Target, the bacterial UPF0235 protein DD641_09255: MKKSDSSRSSKYPFLSSTEHGIILKLYIQPAASKNEIAGMHGGRLKIKLISLPVEGAANKLLIEFLAKTLDIKKRVITILHGMKAREKSVKIEGVSAEHLGDKLKNLLSV

Starting nanobody, numbered sequentially along the chain: DVQLQASGGGSVQAGGSLRLSCVASQNLSDVPNVGWYRQVPGSQRERVALIVLGIPTYAGSVEGRFTISRDNAKNSIYLQMNNLKPEDSAVYYCRAKSRTTYWGQGTQVTVSS

Predicted structure:
């Protein structure tokens, strides 16, 4: 049984695999001037969002931001936990943890 | 804004080592991409090593010889450069990038013979 045979930090602490996709662990910082991925917070992917004063608007904005940023359909994105919390977990179907993690790393490498 | 101060450059014989430091004026926790570039006169700055979402990446010419690291408590980024070659001679710049790119002033590395 191999334990840490991954050679290149191919594992992303904010992602875990599921049978049909991934769980993405997030930390949301509202009231930002722009929507953006802002590094990491406690093993979660930190996302700054432009807050709206309308209840539920931050969750809608998050789904829209993820769909656009990752070039995926909104319908495959579901908030599983933390609907009213800064720490959220999001299910994304039809993608692997390595593919999504590599996509995020590449988007931020330039 | 973030101000970056690079240091640790100097002159060294081929095969030698140097350690570069870059100290930030502000907390780098919100910066997903930090690292080092280098430039020789008349050329564009080229990537040397980056940490992106905690994952180090290296230019092929330095992989295995250079190691990038960061110390968030000291707001610092480091570049350990081993087995230096004359072609590594350049001004080394640290860089922090989110939506805005911040550059340090640079530190000269000169590798002789």
């Amino acid at each position: 049984m191999k334990k840490s045979d991954s050679s290149r930090s191919s594992k992303y602490p904010f992602l875990s695999s599921t049978e049909h996709g991934i769980i993405l662990k997030l930390y949301i910082q509202p009231a930002a001037s722009k929507n953006e991925i802002a590094g990491m917070h406690g093993g979660r992917l930190k996302i700054k969002l432009i807050s709206l004063p309308v209840e539920g608007a931050a969750n809608k904005l998050l789904i829209e931001f993820l769909a656009k940023t990752l070039d995926i359909k909104k319908r495959v994105i579901t908030i599983l936990h933390g609907m009213k919390a800064r720490e959220k977990s999001v299910k994304i179907e039809g993608v692997s943890a390595e593919h999504l993690g590599d996509k995020l790393k590449n988007l931020l490498s330039v | 804004d973030v101000q970056l101060q690079a240091s640790g450059g100097g002159s060294v014989q081929a095969g030698g080592s140097l350690r570069l430091s870059c100290v930030a004026s502000q907390n780098l926790s919100d910066v997903p991409n930090v690292g080092w570039y280098r430039q020789v006169p008349g050329s564009q700055r080229e990537r040397v090593a980056l940490i992106v979402l905690g994952i180090p990446t290296y230019a092929g010419s330095v992989e295995g010889r250079f190691t990038i690291s960061r110390d968030n408590a000291k707001n610092s980024i480091y570049l350990q450069m081993n087995n230096l070659k004359p072609e590594d001679s350049a001004v080394y710049y640290c860089r922090a990038k989110s939506r805005t790119t911040y550059w340090g002033q640079g530190t000269q590395v000169t590798v002789s013979s």

All structures and outcomes here are computed predictions, not measurements.

## Mutant 1

The D30S substitution is predicted to reduce affinity. In the starting design, which is the current lead, D30 of CDR1 forms salt bridges with target K46 and K48. Serine has no charge to offer these lysines, a likely reason for the loss, and the mutant has no reliable pose.

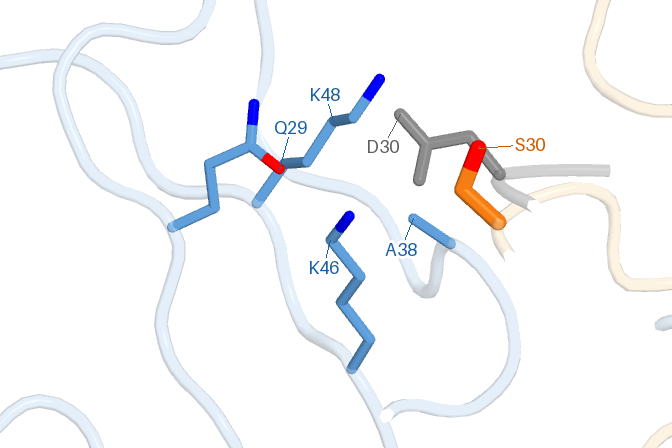
D30S near target K46 and K48, with the old side chain gray, the new one orange and target residues blue. Only one of the repeated predictions is pictured each time, with dashes for its possible hydrogen bonds; a bond that most other predictions lack is treated as absent in the text.

## Mutant 2

With V52D, L53F and I55L, the binder is predicted to bind far less tightly. In the lead's CDR2, V52 rests against target K105 and L108, L53 against F14, G39, L45, L104 and L108, and I55 against Y12. A carboxylate or a larger ring could disturb this mostly hydrophobic patch, but the mutant's placement is too uncertain to tell.

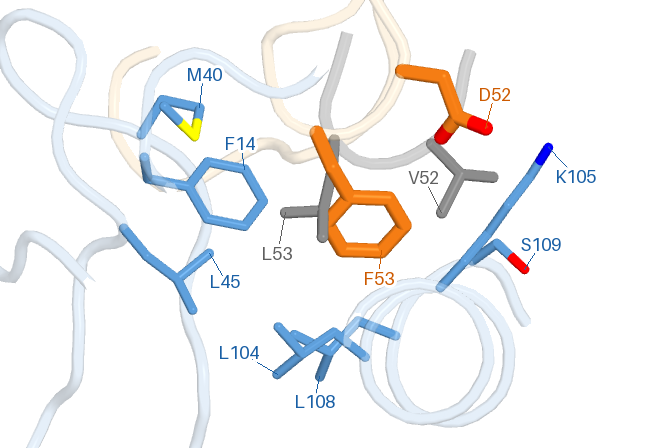
L53F and V52D near target F14, L45, L104, K105 and L108.

## Mutant 3

Flagging L50T, L53H and P56W: predicted to be much looser than the current lead. Binder L50 only grazes target S109 and P56 has no stable contact, so suspicion falls on the polar histidine at the hydrophobic site of L53. That remains a guess, with three changes and no dependable model of the complex.

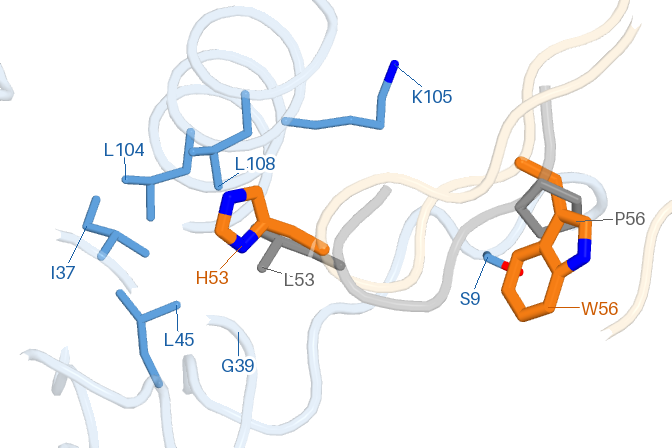
L53H and P56W laid onto the earlier pose, near target L45, L104 and L108.

## Mutant 4

Introducing D30V sharply decreases predicted affinity and leaves the binding mode unresolved. Like serine, valine gives up the salt bridges to target K46 and K48. It may fare worse because it also puts a branched, nonpolar group beside their charges.

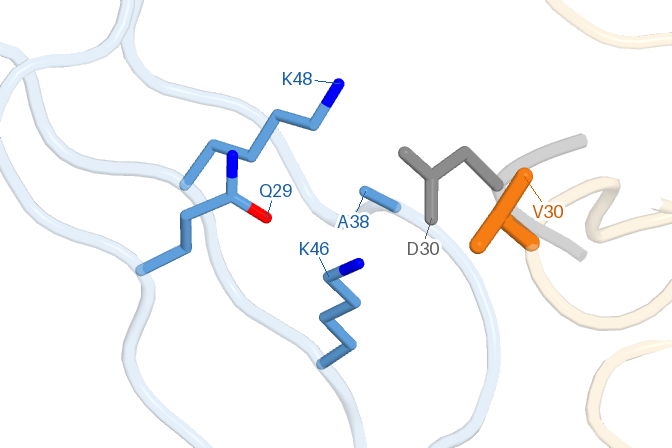
D30V near target A38, K46 and K48.

## Mutant 5

With I55V, T57E and R99G applied, predicted binding is roughly maintained. V55 keeps target Y12 and adds K11, while E57 turns a glancing contact with target K105 into a salt bridge. In CDR3, G99 removes a like-charge pairing with target K34 but also most of the packing there, and binder L53 loses target G39. Gains and losses may cancel, and the lead stands.

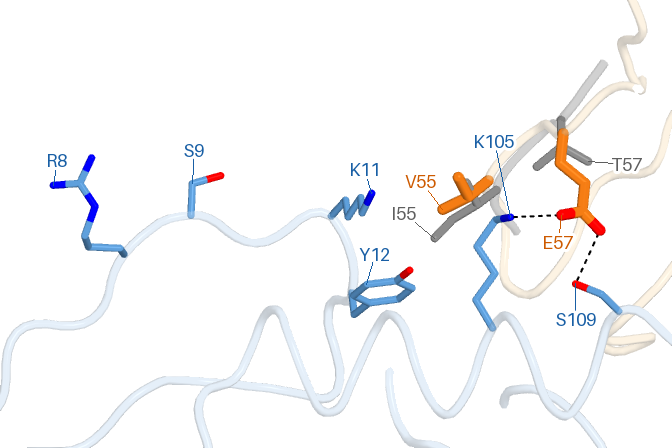
I55V and T57E near target K11, Y12 and K105.

## Mutant 6

The T100R substitution is predicted to be about neutral and is not kept. Neither side chain makes a lasting target contact from this CDR3 position, so the added charge apparently has nothing to act on.

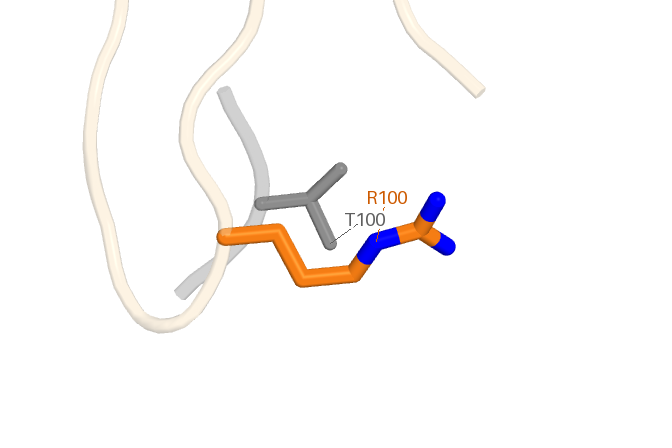
T100R, with no target residue close enough to draw.

## Mutant 7

With R95Y, the modelled binder appears to bind far less tightly. R95 of CDR3 hydrogen-bonds to the backbone of V110, the target's last residue. A broad, rigid ring may fit poorly here, though the mutant yields no trustworthy pose to confirm it.

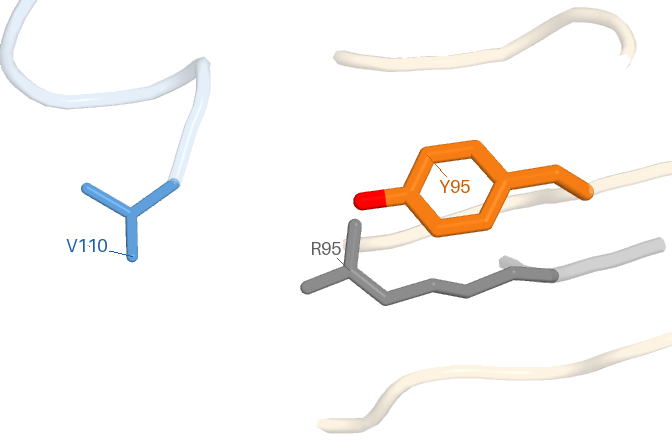
R95Y near target V110.

## Mutant 8

Flagging D30Q, P32S and R99Q: expected to be much looser than the current lead. These remove the charge facing target K46 and K48, the CDR1 proline lying against target G39 and L108, and the arginine beside target K34. No clear pose emerges, but the earlier substitutions at binder position 30 suggest that losing aspartate could be enough.

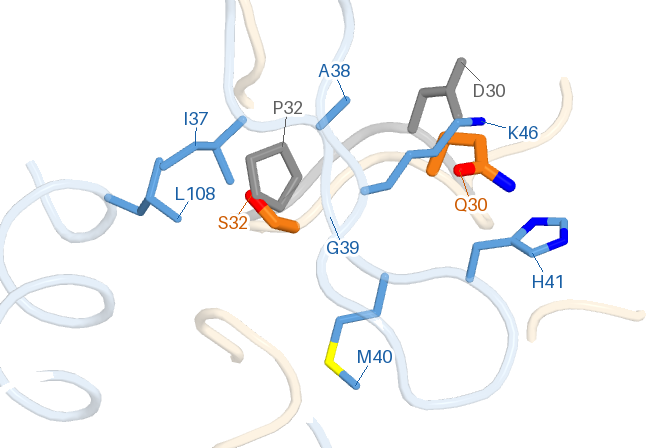
D30Q and P32S laid onto the earlier pose, near target G39, K46 and L108.

## Mutant 9

Introducing D30Y, L53M and I55V greatly decreases predicted affinity, and the complex cannot be modelled with confidence. Both CDR2 substitutions stay hydrophobic, and V55 was tolerated in mutant 5. The missing salt bridges to target K46 and K48 are again the likeliest cause, although methionine is not cleared.

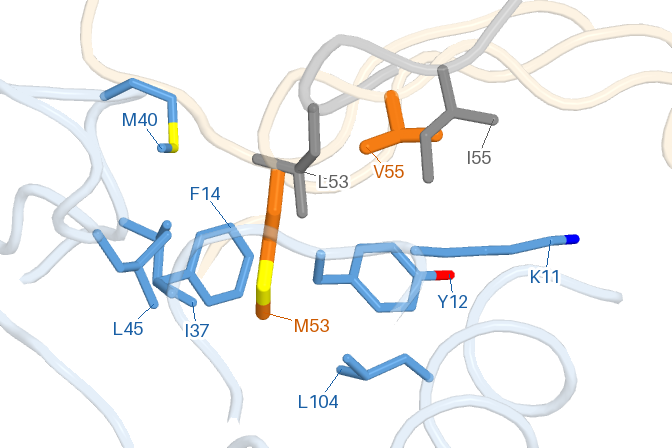
L53M and I55V near target K11, Y12, F14, L45 and L104.

## Mutant 10

With N33A applied, predicted binding is enhanced, and this mutant becomes the current lead. N33 of CDR1 hydrogen-bonded to the backbone of target L108 and S109, whereas alanine simply packs against L108. Binder P32 gains target I37 and A38, and binder L50 settles on target S109, though V52 loses target K105. The smaller side chain may let the loop seat more closely, outweighing the lost hydrogen bonds.

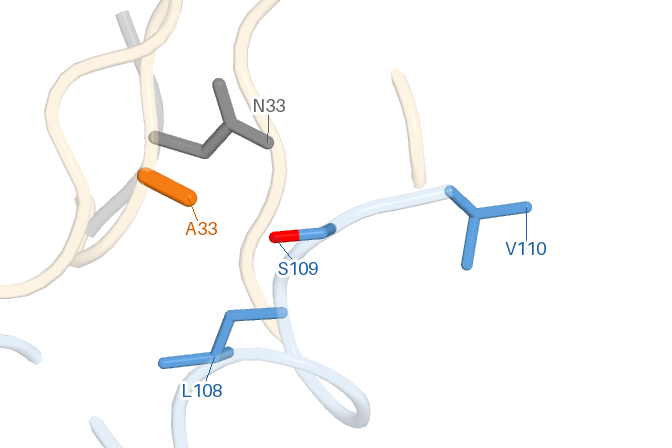
N33A near target L108, S109 and V110.

## Mutant 11

The P32Q, I55R and K97S substitutions together cause a large drop in predicted affinity. In the lead, P32 contacts target I37, A38 and L108, I55 contacts target K11 and Y12, and K97 of CDR3 lies against target L108. Each change trades nonpolar packing for a polar or shorter group, and R55 could repel K11. Without a settled pose, their effects cannot be separated.

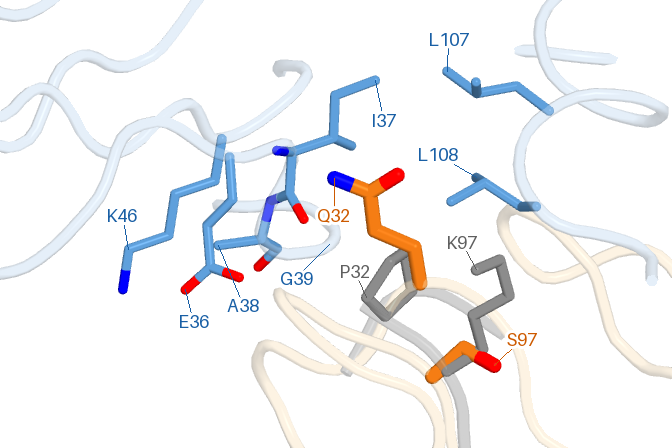
P32Q and K97S laid onto the earlier pose, near target I37, A38 and L108.

## Mutant 12

With A33I, the binder is predicted to bind much less tightly and has no convincing pose. Isoleucine would seem chemically suited to target L108, which A33 touches. Since alanine beats both it and asparagine, the site probably has room for only a small side chain.

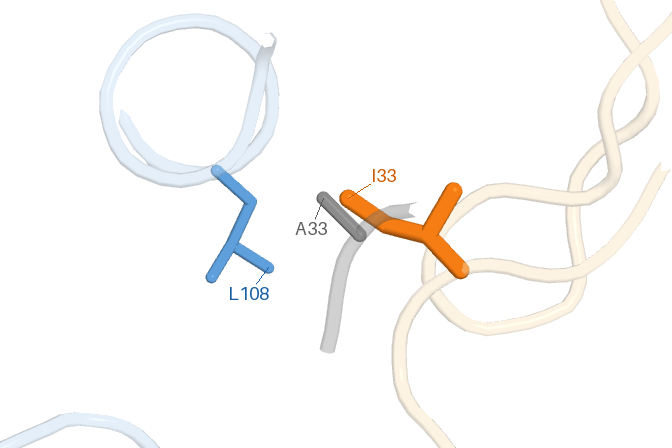
A33I beside target L108.

## Mutant 13

Flagging L50I, L53Y and T57E: predicted to be tighter than the current lead, which this mutant replaces. Binder position 50 shifts from target S109 to V110. Y53 keeps leucine's hydrophobic partners, loses target G39 and adds a hydrogen bond to the target L104 backbone. E57 forms salt bridges with target K11 and K105, where threonine had no consistent contact. Elsewhere, binder R95 bonds to the target L108 backbone, while P32 and V52 each lose a contact. No single substitution can be credited.

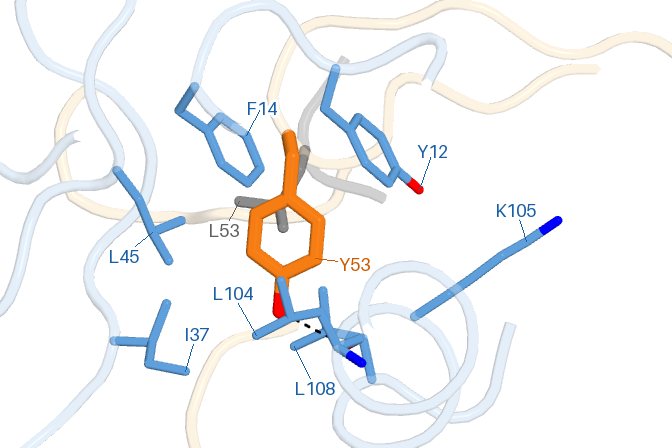
L53Y near target Y12, F14, L45, L104 and L108.

## Mutant 14

Introducing K97R leaves predicted affinity essentially unchanged, so lysine stays. Arginine preserves the packing on target L108 and adds a hydrogen bond to the target L107 backbone. The contacts do not explain why that bond brings no gain.

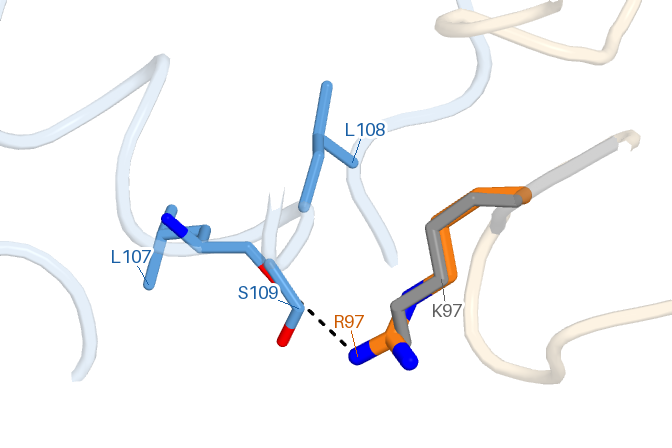
K97R near target L107, L108 and S109.

## Mutant 15

With D30V, P32F and K97Y applied, predicted binding is greatly reduced and the pose is undetermined. D30V was already damaging alone, presumably through the loss of its salt bridges. Little can therefore be learned about the two rings, which replace side chains that packed on target L108.

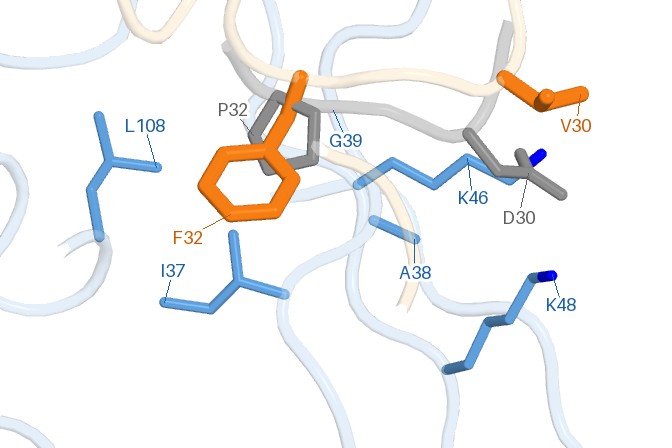
P32F and D30V near target A38, G39, K46, K48 and L108.

## Mutant 16

The D30T, I50H and I55V substitutions are predicted to reduce affinity severely, leaving no credible pose. Threonine cannot pair its charge with target K46 and K48 because it has none, and histidine replaces a hydrophobic contact with target V110. The first change fits the pattern at binder position 30, and the second may add to the loss.

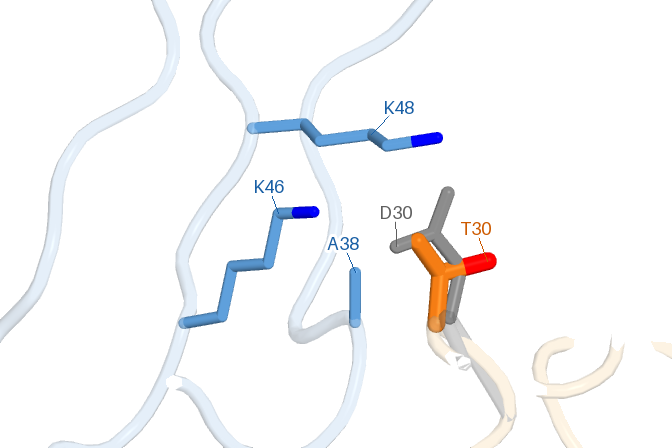
D30T laid onto the earlier pose, near target A38, K46 and K48.

## Mutant 17

With I55V alone, the binder is predicted to bind about as tightly, and the lead is retained. Valine touches target K11 and Y12 just as isoleucine does, so the extra carbon seems to contribute little.

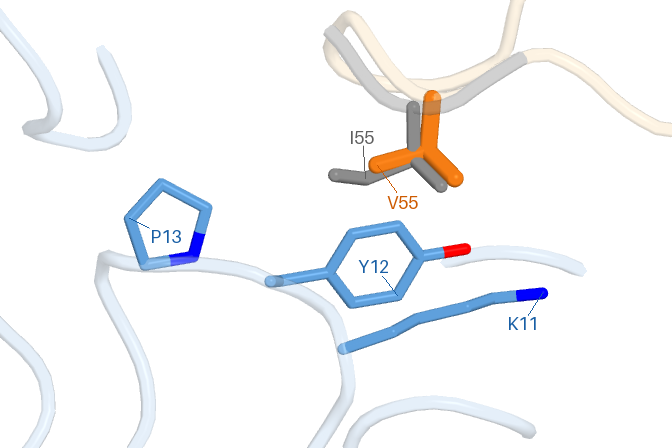
I55V near target K11, Y12 and P13.

## Mutant 18

Flagging I50L, Y53L and I55V: predicted to be looser than the current lead. L50 moves from target V110 back to S109, and L53 regains target G39 but lacks the hydrogen bond to L104. Binder D30, P32 and R95 each lose a contact, while V52 and E57 each gain one. V55 keeps its partners and was neutral alone, which points to one or both reversions.

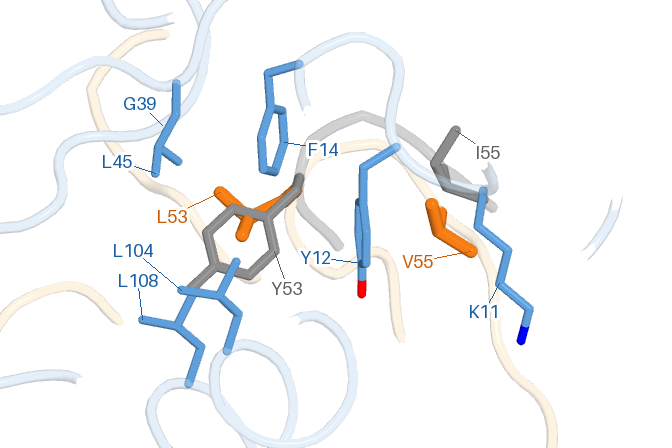
Y53L and I55V near target K11, Y12, F14, G39, L104 and L108.

## Mutant 19

Introducing G35H, Y53L and R95L increases predicted affinity, giving a new lead. H35 of CDR1 hydrogen-bonds to the target L108 backbone and packs on S109, where glycine made no regular contact. It appears to take over the bond from R95, whose replacement leucine packs on target V110 as binder I50 loses that contact. L53 gives up tyrosine's hydrogen bond but adds target G39 and M40, and binder R99 no longer sits close to target K34. The gain belongs to the combination, which shows that neither Y53 nor R95 is indispensable.

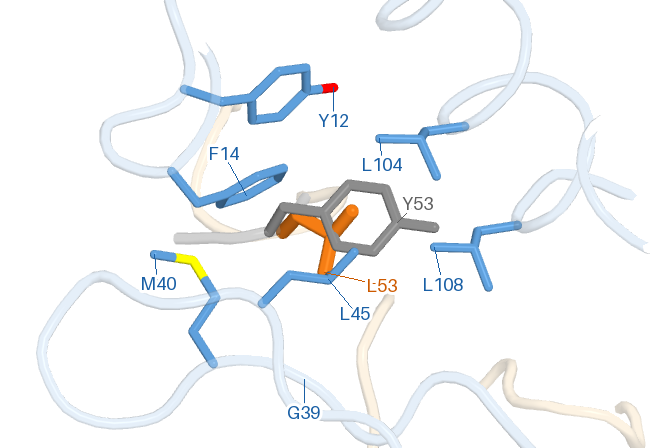
Y53L near target Y12, F14, G39, M40, L45, L104 and L108.

## What the predictions favor

Mutant 19 is the best design overall. It carries N33A, G35H, L50I, T57E and R95L, has a confidently modelled interface, and is predicted to bind far better than the start.

Final sequence: DVQLQASGGGSVQAGGSLRLSCVASQNLSDVPAVHWYRQVPGSQRERVAIIVLGIPEYAGSVEGRFTISRDNAKNSIYLQMNNLKPEDSAVYYCLAKSRTTYWGQGTQVTVSS

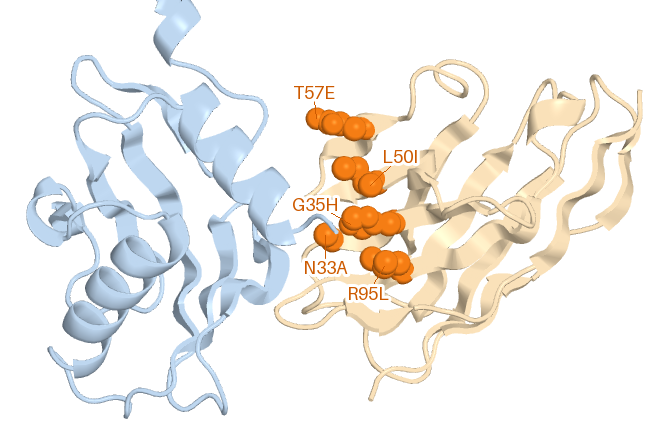
The final complex, with the target pale blue, the binder pale orange and side chains that differ from the start as orange spheres.

The predictions favor a hydrophobic center with acidic residues to either side. Binder position 53 takes leucine or tyrosine against target Y12, F14, L45, L104 and L108. Binder P32, A33, V52 and K97 surround L108 at the end of the target's helix, and H35 bonds to its backbone. Isoleucine or valine serves at binder position 55, and leucine at 95 covers target V110 when accompanied by H35.

The most consistent preference is for binder D30 facing the target's strand lysines K46 and K48, since every mutant lacking it fares worse. Binder E57 pairs with target K105, although its benefit is never isolated.

Avoid uncharged residues at binder position 30, bulk at 33 and tyrosine at 95. Polar replacements at 32, 50, 52 and 55, and histidine at 53, are also suspect, though they were only tried in combination. Arginine at 97 or 100 brings no predicted gain.